Substitutions in a minibinder against a SUKH-4 immunity protein

The target was a SUKH-4 immunity protein from Micromonospora.

Target sequence: MSWDGFVKHVVGLDKPAADYPAPVEADTQGRAITDPAMMIPVSSSEADNTRTLRLIGYWCAPGEEHWPDPALFVDHEADAVVQRRVSDYLRGGTWFVATAGHSLCRLCGTRNGSTELTDGRYFVWPEGLAHYIDAHGVRLPDEITELMDQPPAPVDVEAFERDVLETEEILIDTAWWRSVRGSQS

Starting binder sequence: SQERAIRNLVDHMLEIESYFVFDLGDLEKPIAKLERVVEKYGSEAAKEALARLRADYEALKAAQ

Modelled complex:
Amino acid sequence: MSWDGFVKHVVGLDKPAADYPAPVEADTQGRAITDPAMMIPVSSSEADNTRTLRLIGYWCAPGEEHWPDPALFVDHEADAVVQRRVSDYLRGGTWFVATAGHSLCRLCGTRNGSTELTDGRYFVWPEGLAHYIDAHGVRLPDEITELMDQPPAPVDVEAFERDVLETEEILIDTAWWRSVRGSQS
Amino acid sequence: SQERAIRNLVDHMLEIESYFVFDLGDLEKPIAKLERVVEKYGSEAAKEALARLRADYEALKAAQ
């Protein structure tokens, strides 16, 4: 019995790839089950095998006031080289959760994604986060961008899903992001 | 454990769902998929998620 894509099945991940204009994939593993360069498990974990991913990049809206306000993160003087590197990192994430719906940019109203991405190690974020960097000059806090100096390491999707479902628990930390007030912390 | 792992993922999925805009038909596929997960694995977390998505579906239907 295959566990490949339990996460994808739970949230409707059977949406055809041709209908996803954005998840381009920088899935460098490409769901390549045969990729022997399995990313070093982000924790060859010990006793409880718990892995914590930090949620970032969800923005406030009416009825969702617990998320940060993206306008407080706009910084048009941010270093353009860093901003491009961050945007490339975010677009290079691996599918973690896809929804059946779509997200709207809180600043301009455009549809900017329908999936949640991960780097398998530090973060989960909505696909549309890169749009805020590219289109609006949003600068994420240094605590985030300092971990994005290199492209996201390849994620062995099958091993990640197996660790998540069979041997490890994933915790999603949302409290940190809810406490962020702007680019400067 | 596997059940706790499934529960954590289901809780996360449900937490972020409100960030996205859905039409009534957008919920039919997720519901059908959770039904298959429940059939295949018997997960209590998946049963709870299914119940919540069915409630969301009926609420959207009633608001139409």

All structures and effects described here were computed predictions, and none was confirmed by experiment.

The first variant, D26P, was predicted to bind much more weakly than the starting design. The binder's Asp26 sat in its second helix, against the target's Ala100, and with proline there the binder could not be placed reliably. Proline restricts the backbone and lacks an amide hydrogen, so it may have distorted this part of the helix.

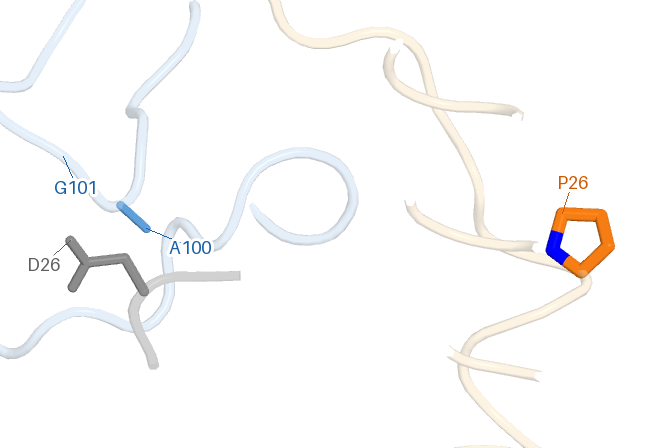
D26P laid onto the earlier pose, with the old side chain in gray, the new one in orange and the target's Ala100 and Gly101 in blue. Here and below, any dashes link polar atoms that lie close in one sampled model; some don't hold up in repeat predictions, and the text doesn't count them.

D26E, at the same position, was predicted to be neutral. The binder shifted, but Glu26 still rested on the target's Ala100. Glutamate keeps the negative charge and suits a helix, which probably made it easier to accommodate than proline. The starting design remained the current lead.

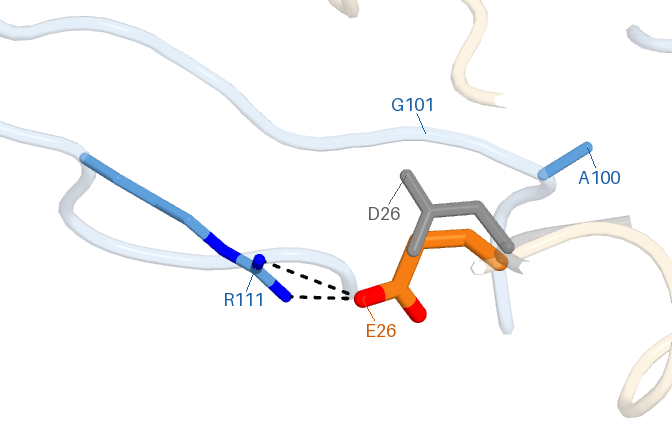
D26E near the target's Ala100, Gly101 and Arg111, with the old binder laid onto the new pose.

K33F was predicted to strengthen binding and became the current lead. In the binder's second helix, Lys33 had lain against the target's His9, Gly12 and Asp14, whereas Phe33 found no consistent partner. The binder moved, its Lys40 forming a salt bridge with the target's Glu166 and its Tyr41 meeting the target's Leu165. The benefit may therefore have come from repositioning the helix.

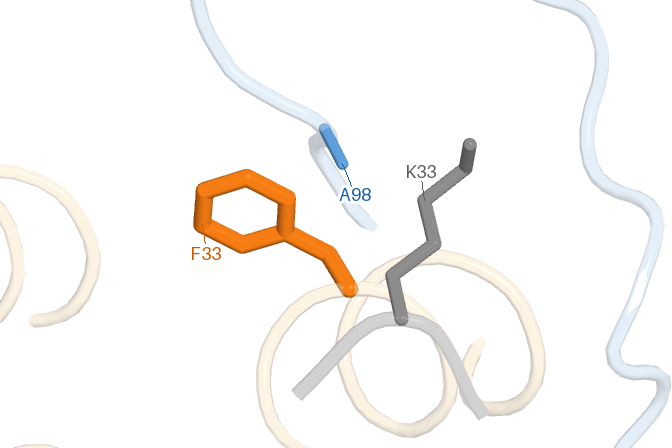
K33F near the target's Ala98, with the old binder laid onto the new pose.

With F22P added, predicted binding was stronger again. Phe22, in the loop between the binder's helices, had contacted the target's Phe6, Val10, Ala100 and Gly101, while Pro22 only grazed Ala100 and Gly101. In the altered pose, the binder's Asp23 made a backbone hydrogen bond with the target's Ala100, its Leu27 settled against that alanine, and its Phe20 reached the target's Tyr58, although the Lys40 salt bridge was lost. Proline plausibly held the loop in a better-fitting shape. The current lead now carried K33F and F22P.

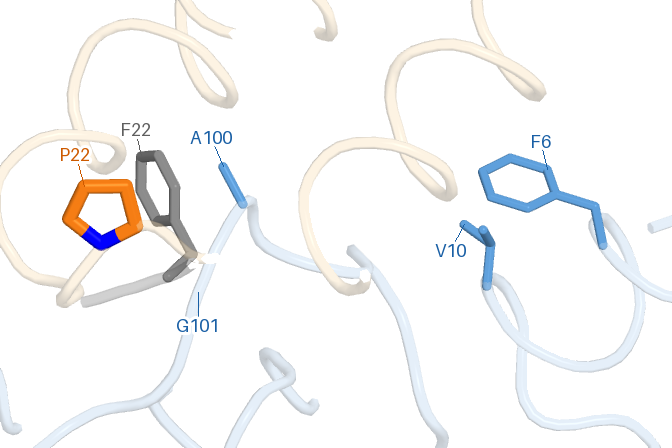
F22P with the target's Phe6, Val10, Ala100 and Gly101.

Y41F left predicted binding about the same and was not kept. Tyr41, in the binder's second helix, had touched the target's Leu165 and Glu166 and hydrogen-bonded to the latter. Phe41, lacking the hydroxyl, kept only the packing against Glu166, which suggested that the hydrogen bond added little.

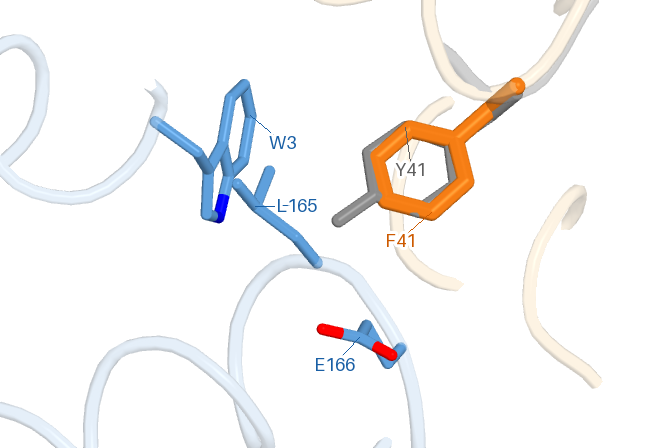
Y41F with the target's Trp3, Leu165 and Glu166.

Together, F20A and K29N were predicted to be strongly deleterious. The binder's loop residue Phe20 had nestled among the target's Tyr58, Thr99, Gly101, His102 and Ser103, but Ala20 reached only Gly101, and the pose changed. In the binder's second helix, Asn29 leaned on the target's Ala98, which Lys29 had only brushed. Losing the ring seemed the likelier cause, though this variant could not separate the two substitutions.

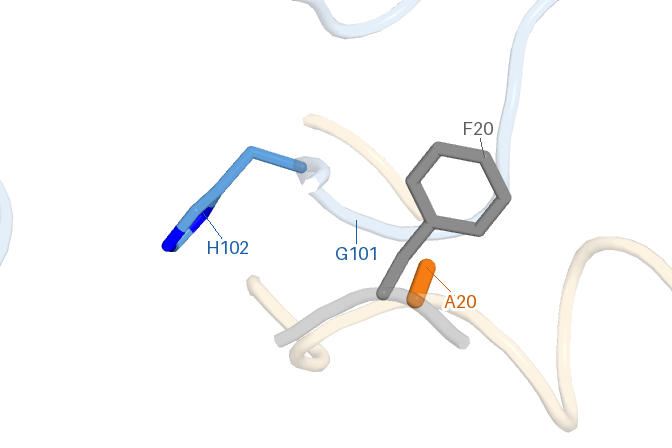
F20A near the target's Gly101 and His102, with the old binder laid onto the new pose.

Predicted binding was far weaker with Y19D. At the end of the binder's first helix, Tyr19 had fitted against the target's Tyr58, Trp59, Ser103, Arg106 and Pro126. With aspartate, no dependable bound arrangement emerged. A short, charged side chain was presumably a poor replacement for a broad ring among these largely aromatic and nonpolar neighbors.

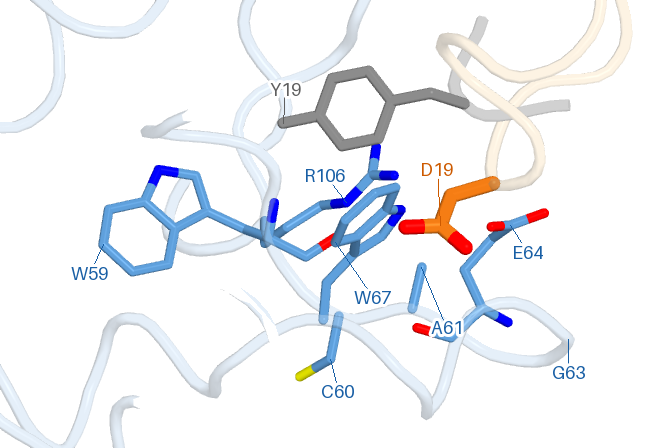
Y19D laid onto the earlier pose, near target residues including Trp59, Glu64, Trp67 and Arg106.

Y41I was predicted to weaken binding. The binder's Ile41 made only glancing contact with the target's Leu165 and lost tyrosine's hold on Glu166. As the binder shifted, it gained contacts through Gln2 and Asn8, but its Leu9 left the target's Val164 and its Pro30 left the target's Ala100. Since phenylalanine had been tolerated, position 41 appeared to prefer the reach of a flat ring to a shorter, branched side chain.

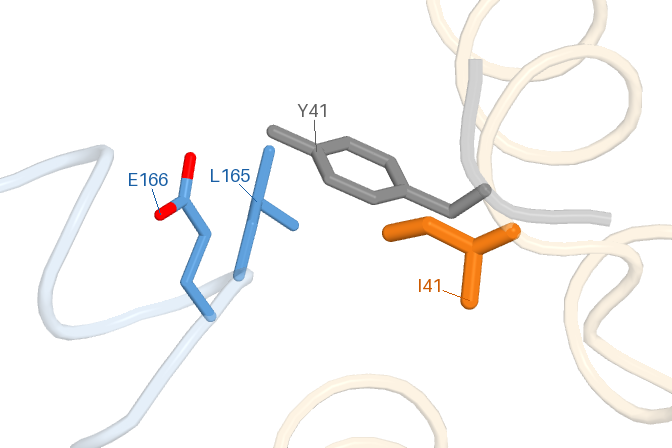
Y41I with the target's Leu165 and Glu166.

F20S was predicted to weaken binding greatly. Serine put a small polar group in the binder's loop where a ring had spanned the target's Tyr58 and the loop around His102, and the modelled placement became uncertain. This single substitution showed that losing the ring could be costly on its own, supporting that reading of F20A.

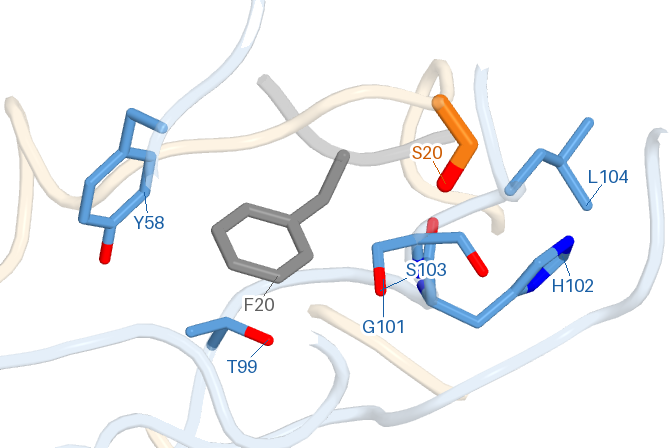
F20S laid onto the earlier pose, near target residues including Tyr58, Thr99, His102 and Ser103.

The variant combining S1Y and Q2V had much weaker predicted binding. At the binder's N terminus, Ser1 had skimmed the target's Glu166 and Tyr1 made no lasting contact, while Val2 touched Glu166 as Gln2 had. The pose moved, restoring the binder's Lys40 salt bridge but separating its Leu9 from the target's Phe96. These modest changes did not explain so large an effect, and neither substitution was tested alone.

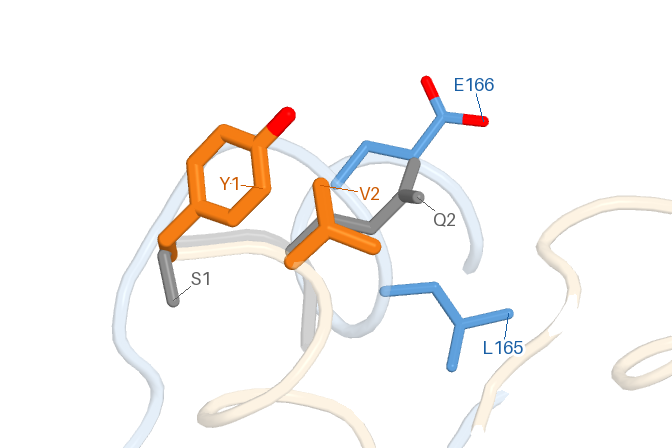
S1Y and Q2V near the target's Leu165 and Glu166, with the old binder laid onto the new pose.

L9P was predicted to be highly deleterious. From the middle of the binder's first helix, Leu9 had made hydrophobic contact with the target's Phe96 and Val164. Pro9 instead lay against Val164, Leu165 and Glu168. Some contacts formed elsewhere, but the binder's Gln2, Ile6 and Phe20 parted from the target's Glu166, Leu165 and Tyr58, respectively. Proline interrupts helical hydrogen bonding, which could account for such widespread rearrangement.

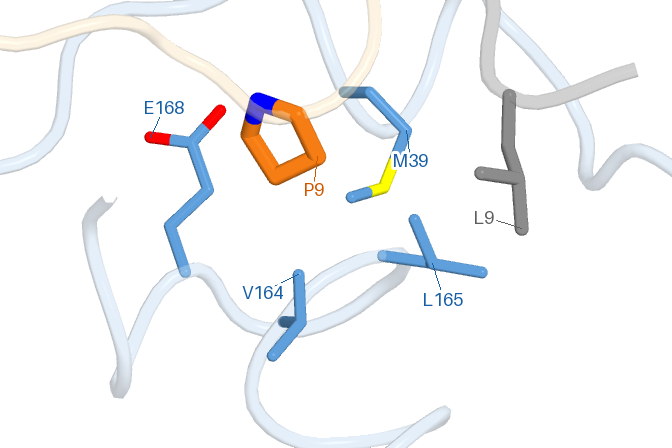
L9P near the target's Val164, Leu165 and Glu168, with the old binder laid onto the new pose.

A5Y made no appreciable difference to predicted binding and was set aside. Ala5, in the binder's first helix, had scarcely reached the target's Val164, Leu165 and Glu168, whereas Tyr5 stretched along the target from Glu166 to Glu169. The binder's Asn8 and Lys40 gained polar contacts, and its Gln2 lost the target's Glu166. Covering more of this acidic stretch may have brought little because such residues are already well satisfied by water.

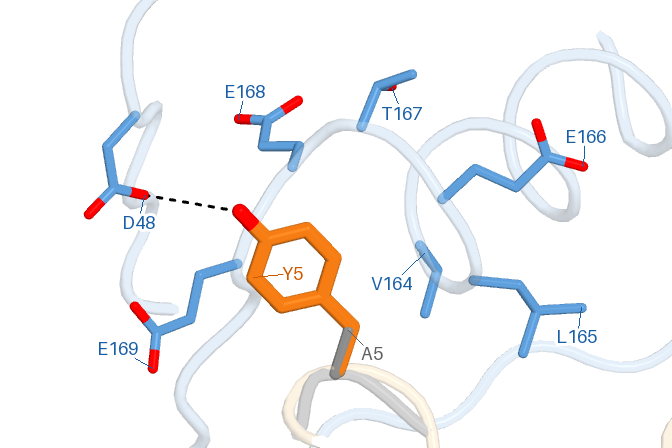
A5Y near the target's Val164 through Glu169, with the old binder laid onto the new pose.

With H12R, predicted binding was weaker. His12, in the binder's first helix, had hydrogen-bonded to the target's Glu116 and fitted against both it and Ile172. Arg12 formed a salt bridge with Glu116 and touched the target's Ile172 and Thr174. However, the binder shifted, its Leu9 losing the target's Val164 and its Tyr41 losing the target's Leu165. Accommodating the longer side chain may have cost more than the charge pair returned.

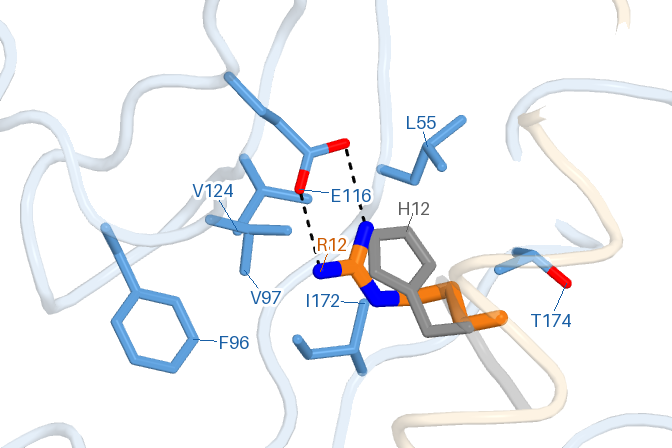
H12R with target residues including Glu116, Ile172 and Thr174.

The pair S18P and K40R was predicted to be beneficial, and both were carried into the current lead. Near the end of the binder's first helix, Pro18 replaced serine's hydrogen bond to the target's Glu64 with packing against the same residue. In the second helix, Arg40 formed a salt bridge with the target's Glu166, which Lys40 had hardly reached in the previous lead. Arginine's reach or proline's rigidity near the turn could have helped, but neither was isolated.

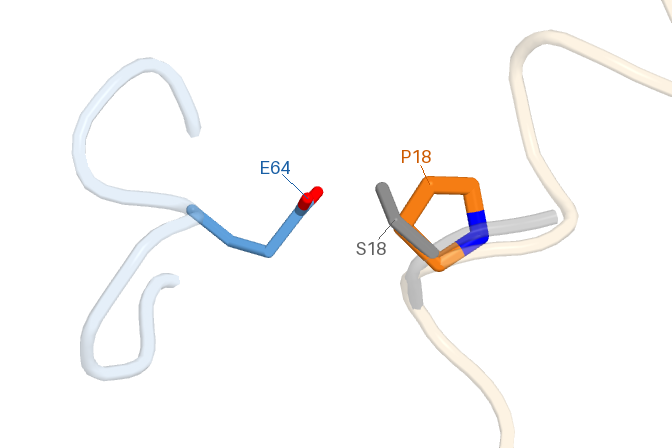
S18P with the target's Glu64.

F20Y made predicted binding much weaker. The binder's Tyr20 retained the target's Gly101 and His102 but lost Tyr58, Thr99 and Ser103. The pose changed, adding contacts along the second helix while pulling the binder's Leu9 off the target's Phe96 and Val164, and its His12 off the target's Ile172. The site apparently had no room or no suitable partner for an added hydroxyl.

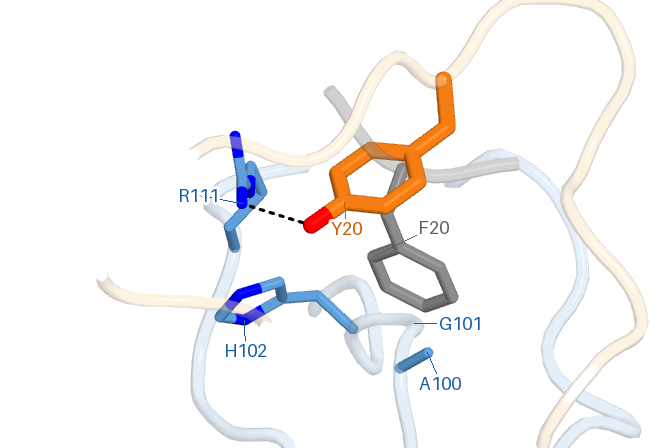
F20Y near the target's Gly101, His102 and Arg111, with the old binder laid onto the new pose.

H12Y with L27F was predicted to be neutral, so the current lead stood. The binder's Tyr12 preserved histidine's hydrogen bond to the target's Glu116 and its contact with Ile172, and also reached the target's Leu55 and Thr174. Its Phe27 sat on the target's Ala100 as leucine had, and its Asp23 gained a salt bridge with the target's Arg111. Tyrosine seemed a workable stand-in for histidine, although opposing effects of the two substitutions could have cancelled.

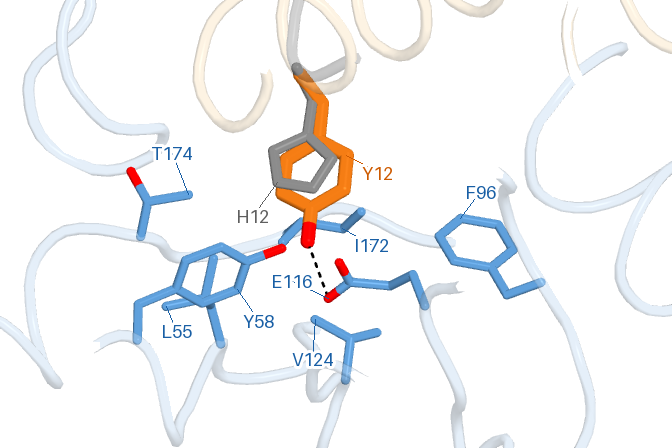
H12Y near the target's Leu55, Glu116, Ile172 and Thr174, with the old binder laid onto the new pose.

Predicted binding was essentially unchanged by K29R, which was not retained. Like lysine, Arg29 in the binder's second helix lay against the target's Ala98, and it added hydrogen bonds to the target's backbone at Thr99 and Ser114. Meanwhile the binder's Arg40 lost its salt bridge with the target's Glu166, perhaps offsetting the gain.

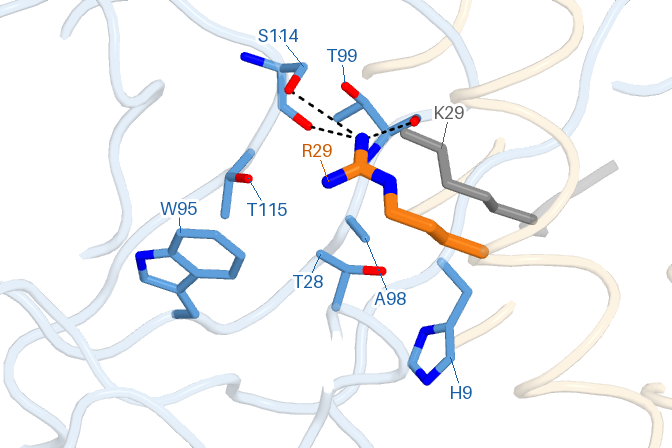
K29R with target residues including Ala98, Thr99 and Ser114.

Y19R was predicted to weaken binding sharply. The binder's Arg19 left tyrosine's site by the target's Tyr58, Trp59 and Pro126 and merely brushed Leu104. Despite new contacts elsewhere, the binder's first helix lost interactions at Leu9, His12 and Glu15. With both aspartate and arginine faring poorly, the missing ring seemed to matter more than the sign of the charge.

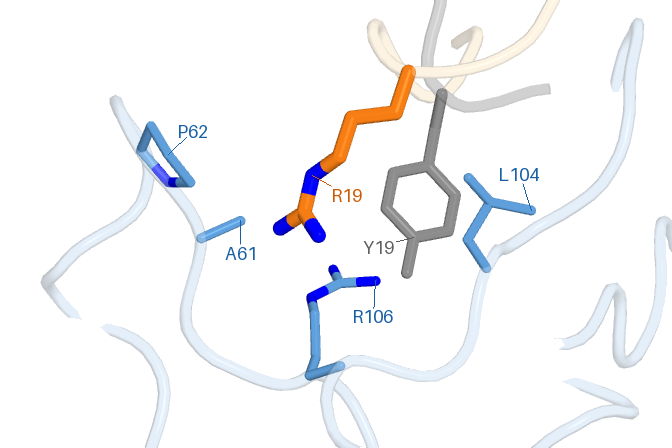
Y19R near the target's Leu104 and Arg106, with the old binder laid onto the new pose.

The best design overall carried S18P, F22P, K33F and K40R. Its predicted binding was much stronger than that of the starting design, and its interface was modelled with confidence.

Final binder sequence: SQERAIRNLVDHMLEIEPYFVPDLGDLEKPIAFLERVVERYGSEAAKEALARLRADYEALKAAQ

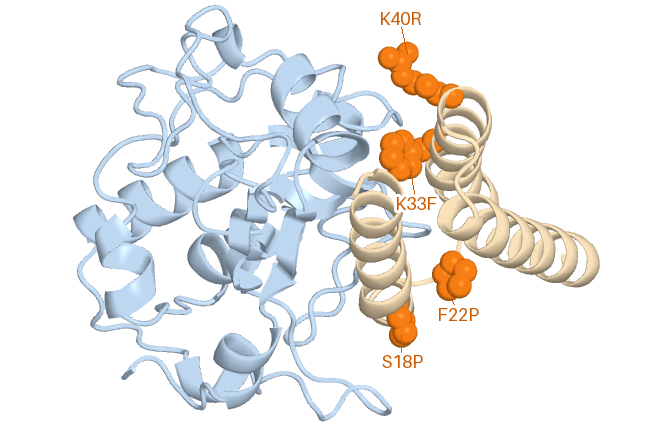
The whole final complex, with the target in pale blue, the binder in pale orange and the side chains that differ from the start as orange spheres.

Against this target, the predictions favored a binder anchored by neighboring aromatic residues: Tyr19 against the target's Tyr58, Trp59 and Pro126, and Phe20 between the target's Tyr58 and its loop from Thr99 to Ser103. They preferred proline to phenylalanine at binder position 22, flanked by backbone hydrogen bonds from Val21 and Asp23 to the target's His102 and Ala100. Along the first helix, they favored hydrophobic Leu9 against the target's Phe96 and Val164, and a hydrogen-bonding ring at position 12 facing the target's Glu116.

On the binder's second helix, the predictions favored an aromatic ring at position 41 and phenylalanine at 33, which in the final complex contacted the target's Val11 and Leu165. Arg40, paired with the target's Glu166, was supported only in combination with Pro18. The predictions argued against proline at binder positions 9 and 26, a charge at 19, a small side chain or tyrosine at 20, arginine at 12, isoleucine at 41, and S1Y with Q2V. Extra contacts from positions 5 and 29 brought no predicted gain, so preserving the fit of the aromatic anchors and their loop appeared more valuable than simply touching more of the target.